# Fitting a nanobody to a cysteine-rich VLP domain

The surface this nanobody covers is part helix and part loop. The helices offer charged side chains among leucines and valines, while the loops present a phenylalanine, a leucine and a methionine. It belongs to a cysteine-rich VLP domain-containing protein from Eubacteriales.

Target sequence: MFESKCKSCLESVKTKRHVLKDEINDAIDKLSKNKNIKFVSDEVYEHRLLQCRECKYLELGTTCMQCGCFVEIRAKLRDLGCPLSKHKRWNPAK

Starting nanobody: QLQLVESGGGLVQPGGSLRLSCEASGFIDSINIMAWYRQAPGKQRELVAFILSRGGAAYADSVKGRFTISRDNAKNTVYLQMNSLRPEDTAIYYCAKYDDLIYIHRLAYWGKGTPVTVSS

Computed backbone of the complex, before any changes:
């Protein structure tokens, strides 16, 4: 009854999602060039992302509610753990 | 000190529209992410939409196609245009700002919220 969706609004959603992916990838690229920042292996990264995918605090498939951070960026970082204060799903890597 | 002030909430009938505004003031030069959250009585606060500095954005599935987030960087303001409102959209809507995409000391700044009631 109240369900009404604008076609141009839905296309704007898709366009904004593409720009979002570009902004995230640019951030990852900048981080990879910082010698003070260590990335985990691809294997650890994928495992961390799997843990986040099953987490109730993941919003929009992108954002952890605990920090407001993008999990695709945070999970790359060796020295950070999951942002939960209790019952972390993953810890900083050695 | 960064301050976030929401406005534009109110009482509206199902099918109606509201436009929320969130004006950021104060000093922090690394403004990357602005977001709208909402919290209905008895429920957890949930992320509704967010927008980054170049306009990259995402929406919760429950609002996709009905809500539009936008920003005016010259005014340090983010907007949420809410169309085709439903009773389940009833909540207190909060604006949030995050300085950094990644870091362990990430600061989140919250507004005080603006109530939205969708009822006949």
């Amino acid at each position: 009854m109240f369900e009404s969706k604008c076609k141009s609004c839905l296309e704007s959603v898709k366009t904004k999602r593409h720009v979002l992916k570009d902004e995230i990838n640019d951030a990852i690229d900048k981080l990879s060039k910082n010698k003070n920042i260590k990335f985990v292996s691809d294997e650890v990264y994928e495992h961390r992302l799997l843990q986040c995918r099953e987490c109730k605090y993941l919003e929009l498939g992108t954002t952890c509610m605990q920090c407001g951070c993008f999990v695709e960026i945070r999970a790359k970082l060796r020295d950070l753990g999951c942002p939960l204060s209790k019952h972390k799903r993953w810890n900083p890597a050695k | 000190q960064l301050q976030l002030v929401e406005s534009g909430g109110g009482l509206v009938q199902p099918g109606g529209s509201l436009r929320l505004s969130c004006e950021a003031s104060g000093f922090i030069d690394s403004i990357n992410i602005m977001a709208w959250y909402r919290q209905a009585p008895g429920k957890q606060r949930e992320l509704v939409a967010f927008i980054l500095s170049r306009g990259g954005a995402a929406y919760a599935d429950s609002v996709k196609g009905r809500f539009t987030i936008s920003r005016d960087n010259a005014k340090n303001t983010v907007y949420l245009q809410m169309n085709s409102l439903r009773p389940e959209d009833t909540a207190i809507y909060y604006c949030a700002k995050y300085d950094d995409l990644i870091y362990i000391h990430r600061l989140a700044y919250w507004g005080k919220g603006t109530p939205v009631t969708v009822s006949s």

All structures and binding outcomes here are computed predictions, and none is measured in an experiment. Residues are numbered sequentially along each chain, without an antibody scheme.

At the start, the binder's second variable loop, CDR2, hydrogen-bonds to target K16 and E23 and covers target L20, L60 and F70. CDR1 and CDR3 also reach F70. Each mutant is compared with its parent, the best design so far.

## F50H and I104P

What do histidine in CDR2 and proline in CDR3 do? F50H with I104P is predicted to be helpful, and this mutant becomes the parent. H50 keeps the phenylalanine's contacts with target L60 and F70, gives up L20 and hydrogen-bonds to T62, so a polar ring seems to suit this partly polar spot. P104 rests on target C69, where isoleucine has no steady contact. Either substitution could supply the gain.

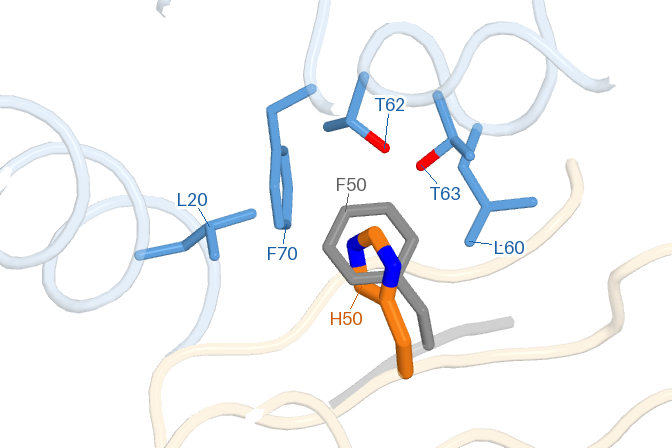
F50H beside target L60, T62 and F70, with the old side chain gray, the new one orange and target residues blue. Dashes in these pictures mark polar contacts in a single prediction; some don't hold up in repeat predictions, and the text doesn't count them.

## G56F and P104L

How do two larger hydrophobic residues fare? G56F with P104L is predicted to be very harmful, leaving no reliable binding pose. In the parent, G56 hydrogen-bonds through its backbone to target E23, and P104 meets target C69. A ring at 56 may crowd that close backbone approach.

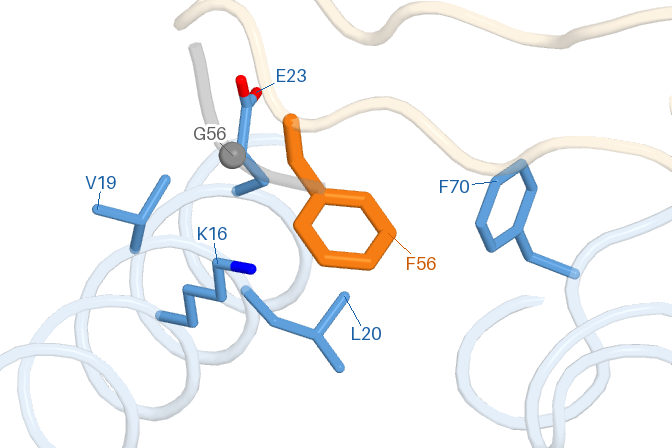
G56F near target K16, L20 and E23.

## A57W and A58R

What if the CDR2 alanines grow? The prediction for A57W with A58R is very harmful, and the binder cannot be placed with confidence. The parent's A57 pairs its backbone with that of target K16, while A58 lies against target R17 and L60. Bulk probably fits poorly here, and arginine may also repel R17.

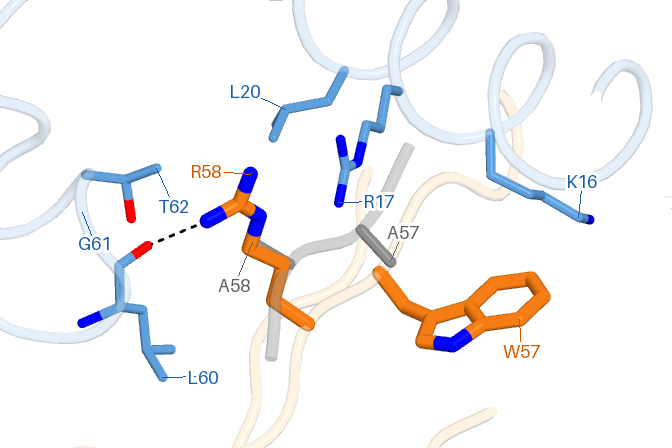
A57W and A58R near target K16, R17 and L60.

## G55P and I102L

What follows from G55P with I102L? The pair is predicted to be very harmful, with no dependable pose. The parent's G55 only grazes the target, and I102 touches target L31. Proline may forbid a turn that glycine allows, though the leucine could contribute.

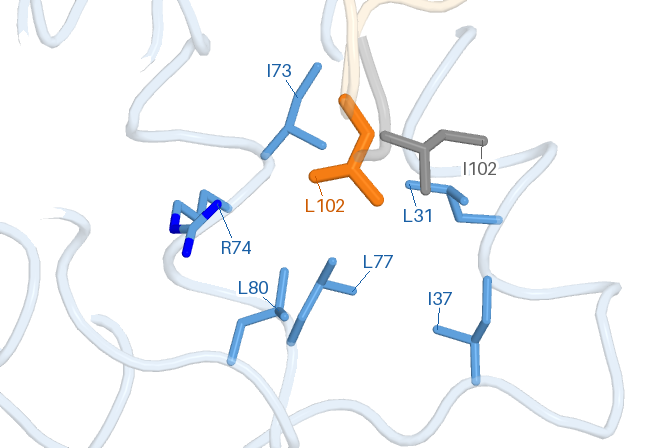
I102L among target L31, I73 and L77.

## R54K and G56D

How does CDR2 take lysine and aspartate? R54K with G56D is predicted to be severely harmful, and the pose becomes uncertain. Both parent residues hydrogen-bond through their backbones to target E23, and R54 forms salt bridges with target E23 and D26. Lysine keeps the positive charge, so an acid placed beside E23 is the likelier problem.

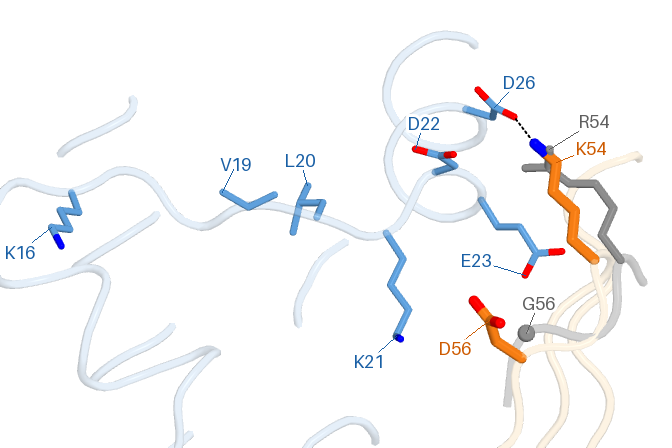
R54K and G56D facing target E23 and D26.

## H50F and Y98F

What happens with phenylalanine at both positions? H50F with Y98F is predicted to be harmful. F50 regains target L20 but cannot hydrogen-bond to T62, and binder L47 and S53 lose hydrogen bonds to target E59 and E23, respectively. Neither residue at 98 touches the target steadily, which points toward position 50.

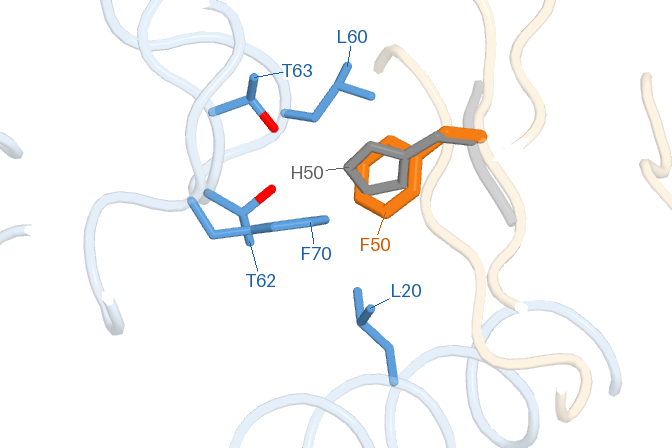
H50F beside target L20, T62 and F70.

## G56I and L101V

Do beta-branched residues suit these positions? G56I with L101V is predicted to be very harmful, and no trustworthy pose emerges. Isoleucine may disturb the backbone bond from position 56 to target E23. Valine may also fall short of target F70 and I73, which the parent's L101 covers.

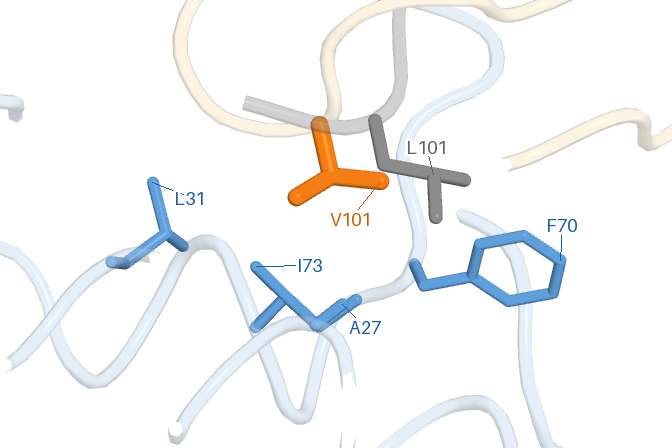
L101V near target F70 and I73.

## A57D and P104I

What comes of an acid at 57 and the original isoleucine at 104? A57D with P104I is predicted to be harmful. D57 gains a salt bridge with target K16, but its backbone pairing with K16 disappears, as does the bond from binder I69 to that lysine. I104 merely brushes target C69 and its surroundings. The new charge pair apparently does not repay these losses.

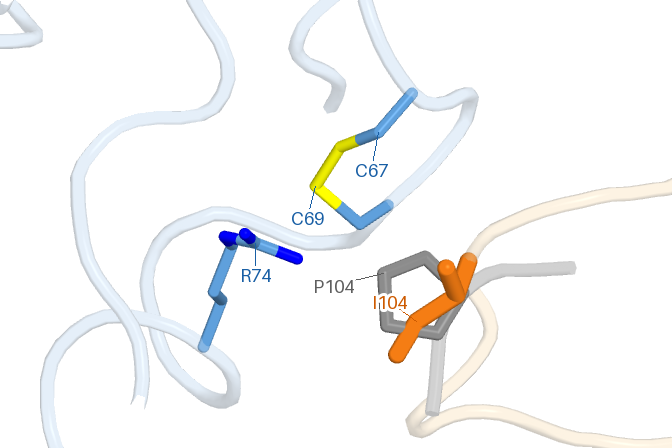
P104I near target C67, C69 and R74.

## R54G and Y98G

What if two large side chains are removed? R54G with Y98G is predicted to be harmless but no gain, so the parent stays. G54 keeps the backbone bond to target E23, although the salt bridges with E23 and D26 go, along with binder S53's bonds. Position 98 still has no steady contact. New packing, including binder H50 on target L20, may compensate.

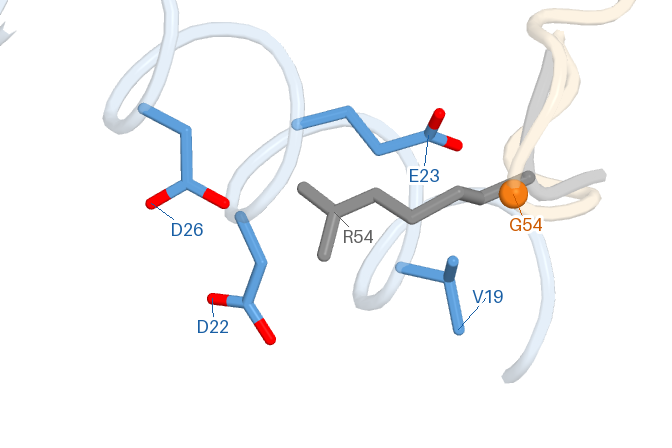
R54G opposite target E23 and D26.

## H50Y and R54N

Can other polar residues stand in here? H50Y with R54N is predicted to be very harmful, giving no credible pose. Tyrosine may be too long for the histidine's place by target L60, T62 and F70. Asparagine cannot form the arginine's salt bridges, but neither can the tolerated glycine, so suspicion leans toward Y50.

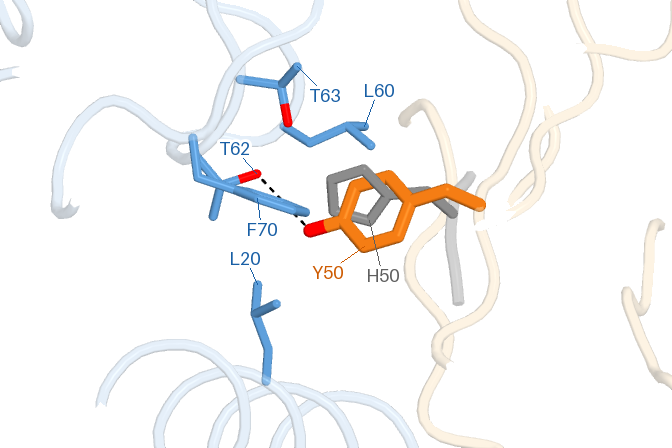
H50Y among target L60, T62 and F70.

## I28T and H50F

How does H50F fare alongside I28T in CDR1? This mutant is predicted to be harmful. Position 28 makes no lasting contact either way, while F50 again trades the bond to target T62 for packing on L20. The same result with different partner substitutions strengthens the case for histidine.

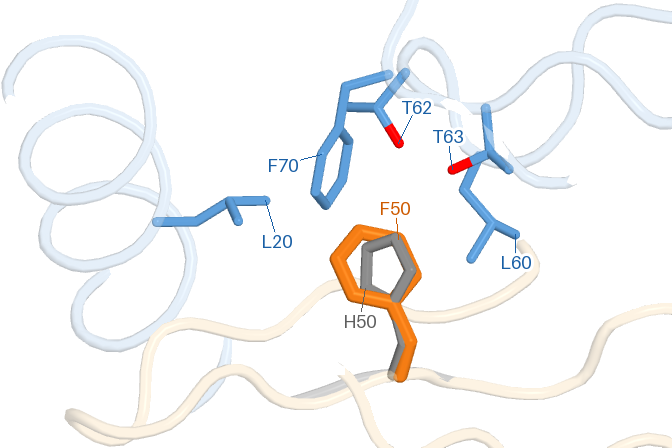
H50F with target L20, L60, T62 and F70.

## I31D and G55F

What do an acid in CDR1 and a ring in CDR2 bring? I31D with G55F is predicted to be severely harmful, with the binder's placement unresolved. In the parent, I31 has no steady target contact and G55 only skims target K16, V19 and E23. Contacts do not explain the result, though the loop may need glycine's flexibility.

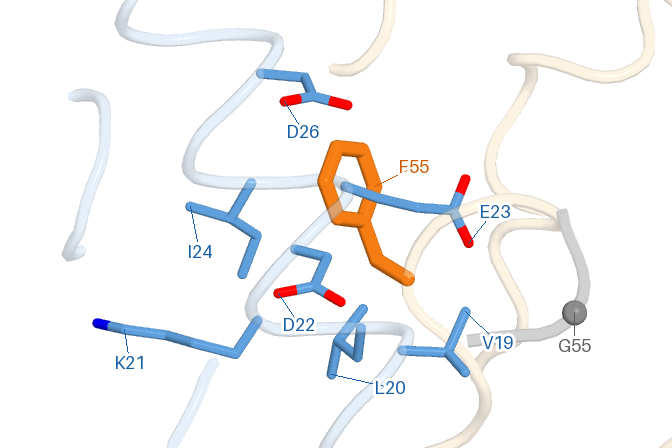
G55F laid onto the parent's pose, near target V19, L20 and E23.

## H50F and A58D

What if H50F is joined by A58D? The combination is predicted to be very harmful, and no reliable pose remains. F50 cannot keep the histidine's bond to target T62, but the other F50 mutants still dock. The further damage plausibly comes from pressing a charge against target L60, where alanine fits.

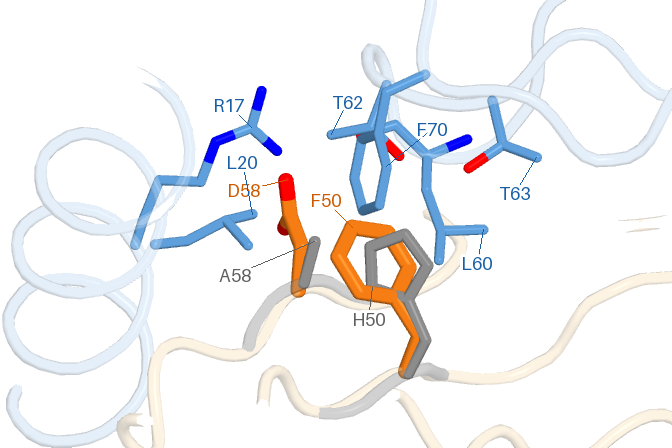
H50F and A58D laid onto the parent's pose, near target R17, L60 and T62.

## S53Y and G56E

How does CDR2 respond to S53Y with G56E? The prediction is very harmful, without a convincing pose. The parent's S53 and G56 both hydrogen-bond to target E23, which tyrosine may crowd and glutamate may repel. Every replacement of G56 accompanies a lost pose, although none is tested alone.

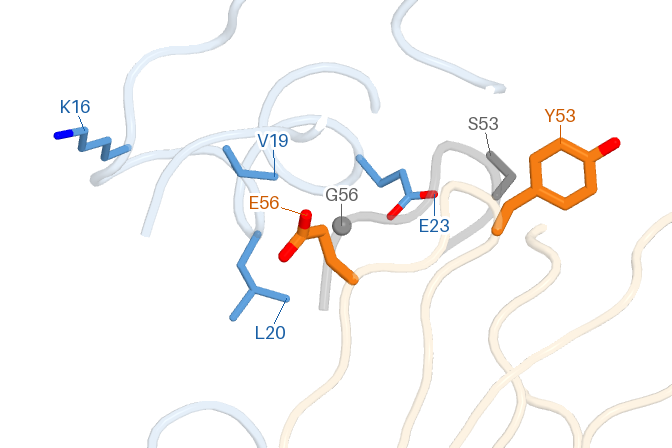
S53Y and G56E around target L20 and E23.

## D99S and L101Y

What do serine and tyrosine do in CDR3? D99S with L101Y is predicted to be helpful, and both are carried forward. Where L101 touches target F70 and I73, Y101 touches A27 and I73, and binder Y59 gains a hydrogen bond to target K16. The larger ring may fit the helical surface better. Position 99 makes no steady contact, but losing its charge could also matter.

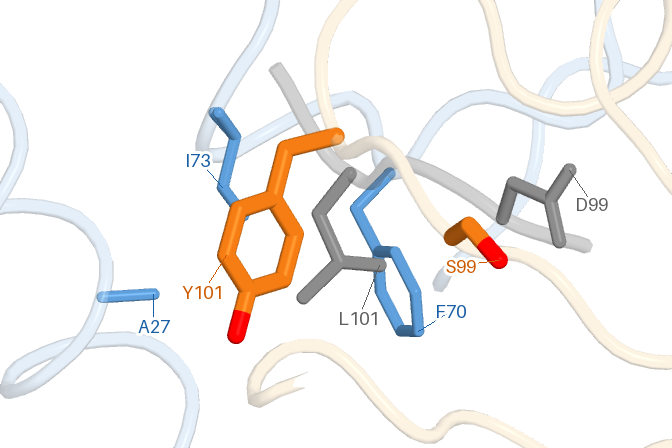
L101Y and D99S with target A27, F70 and I73.

## R54Y and Y101V

What if CDR2 gains a ring and CDR3 gives one up? R54Y with Y101V is predicted to be harmful. Y54 keeps the backbone bond and packing with target E23 but loses the salt bridge to D26. V101 leaves target A27 and scarcely reaches I73, while binder I102 loses target L77. Given the earlier tolerance of G54, the shortened residue at 101 is the likelier cause.

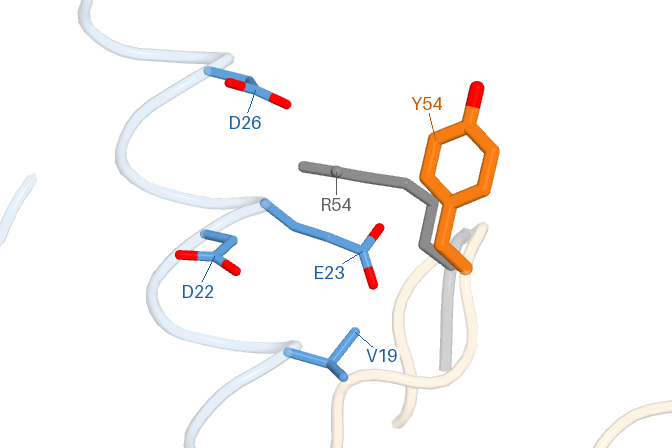
R54Y beside target E23 and D26.

## Y98F and H105R

What is the effect of Y98F with H105R in CDR3? The pair is predicted to be helpful and gives the new parent. H105 hydrogen-bonds to the backbone of target C67 and G68, whereas the longer R105 bonds to the backbone of Q66 and still rests on C67. F98 loses the tyrosine's faint touch on target G68.

Binder Y101 now pairs its backbone with target F70, and binder I102 meets target I73, although some framework contacts go. The benefit may come from this resettling of CDR3 as a whole.

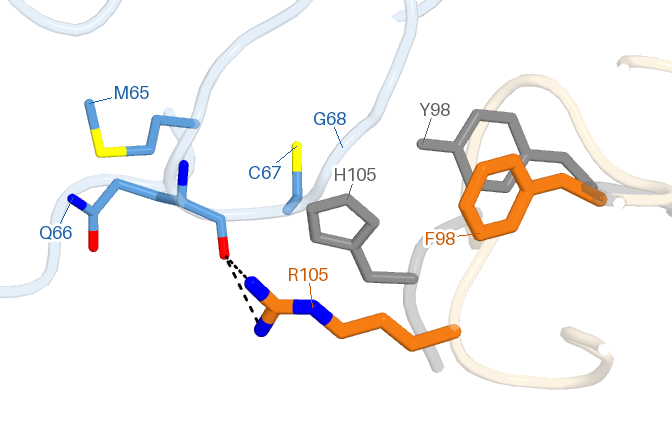
H105R and Y98F near target Q66, C67 and G68.

## R54K and Y59L

How do lysine and leucine serve in CDR2? R54K with Y59L is predicted to be harmless, about level with the parent, and is not kept. K54 preserves the backbone bond to target E23 and the salt bridge with D26, though not the one with E23. Binder L59 and K64 lose contact with target V13, which therefore seems dispensable.

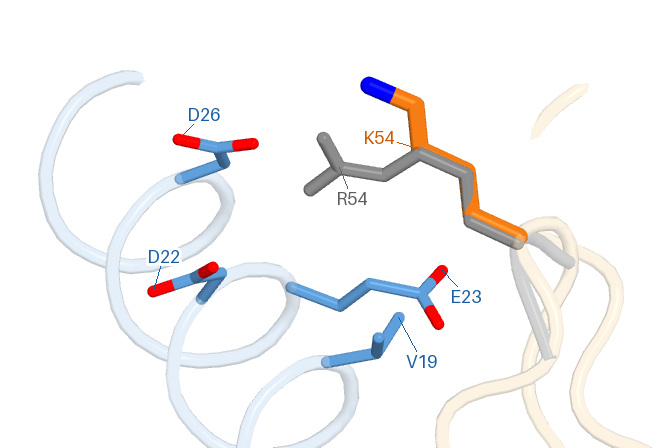
R54K opposite target E23 and D26.

## P104Y and R105T

What happens when 104 grows and 105 shrinks? P104Y with R105T is predicted to be very harmful. Y104 exchanges the proline's packing on target G68 and C69 for a backbone bond to R74. T105 loses the bond to target Q66 and only grazes C67 and R74. Binder Y101 also loses its bond to target F70, and I102 its contact with I73, suggesting that CDR3 shifts out of place.

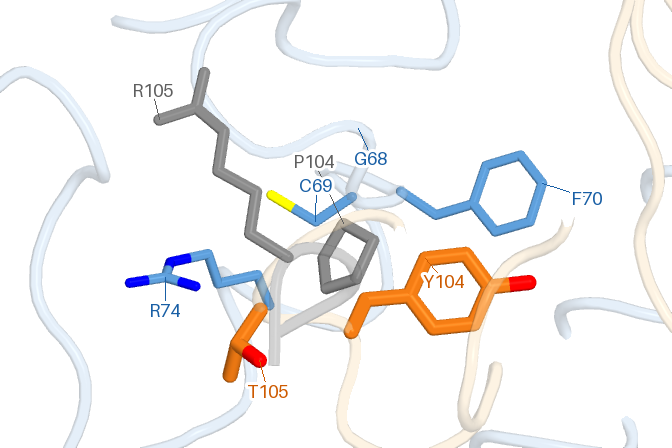
P104Y and R105T near target G68, C69 and R74, with the parent laid onto the new pose.

## What this target wants

The best design carries F50H, Y98F, D99S, L101Y, I104P and H105R. It is predicted to be far better than the start, with a confidently modelled interface.

Its sequence: QLQLVESGGGLVQPGGSLRLSCEASGFIDSINIMAWYRQAPGKQRELVAHILSRGGAAYADSVKGRFTISRDNAKNTVYLQMNSLRPEDTAIYYCAKFSDYIYPRRLAYWGKGTPVTVSS

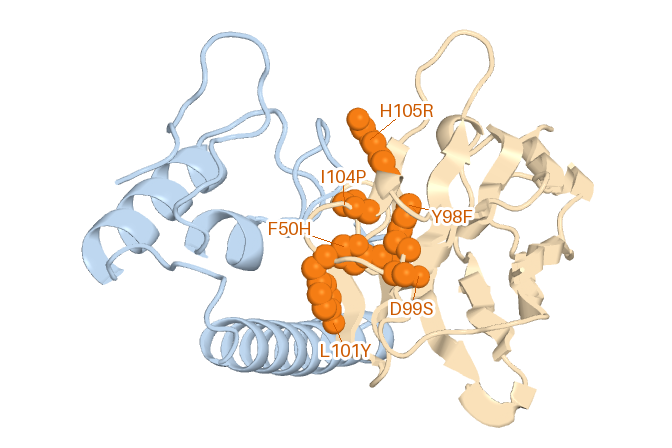
The whole final complex, with the target pale blue, the binder pale orange and side chains that differ from the start as orange spheres.

The predictions favor an interface carried by CDR2 and CDR3, though paired substitutions make each single preference an inference. In CDR2 they favor histidine at 50, covering target L60 and F70 while bonding to T62, and the small residues G55, G56, A57 and A58, which let the backbone approach target K16 and E23. Position 54 accepts arginine, lysine or glycine, so its backbone bond appears to matter more than its salt bridges.

In CDR3 they favor tyrosine at 101 against target A27, F70 and I73, with isoleucine retained at 102 against I73 and L77. Proline at 104 and arginine at 105 suit the target loop from Q66 to C69.

The predictions disfavor bulk, charge or proline within binder positions 55 to 58, phenylalanine or tyrosine at 50, valine at 101, and larger hydrophobic or aromatic residues at 104.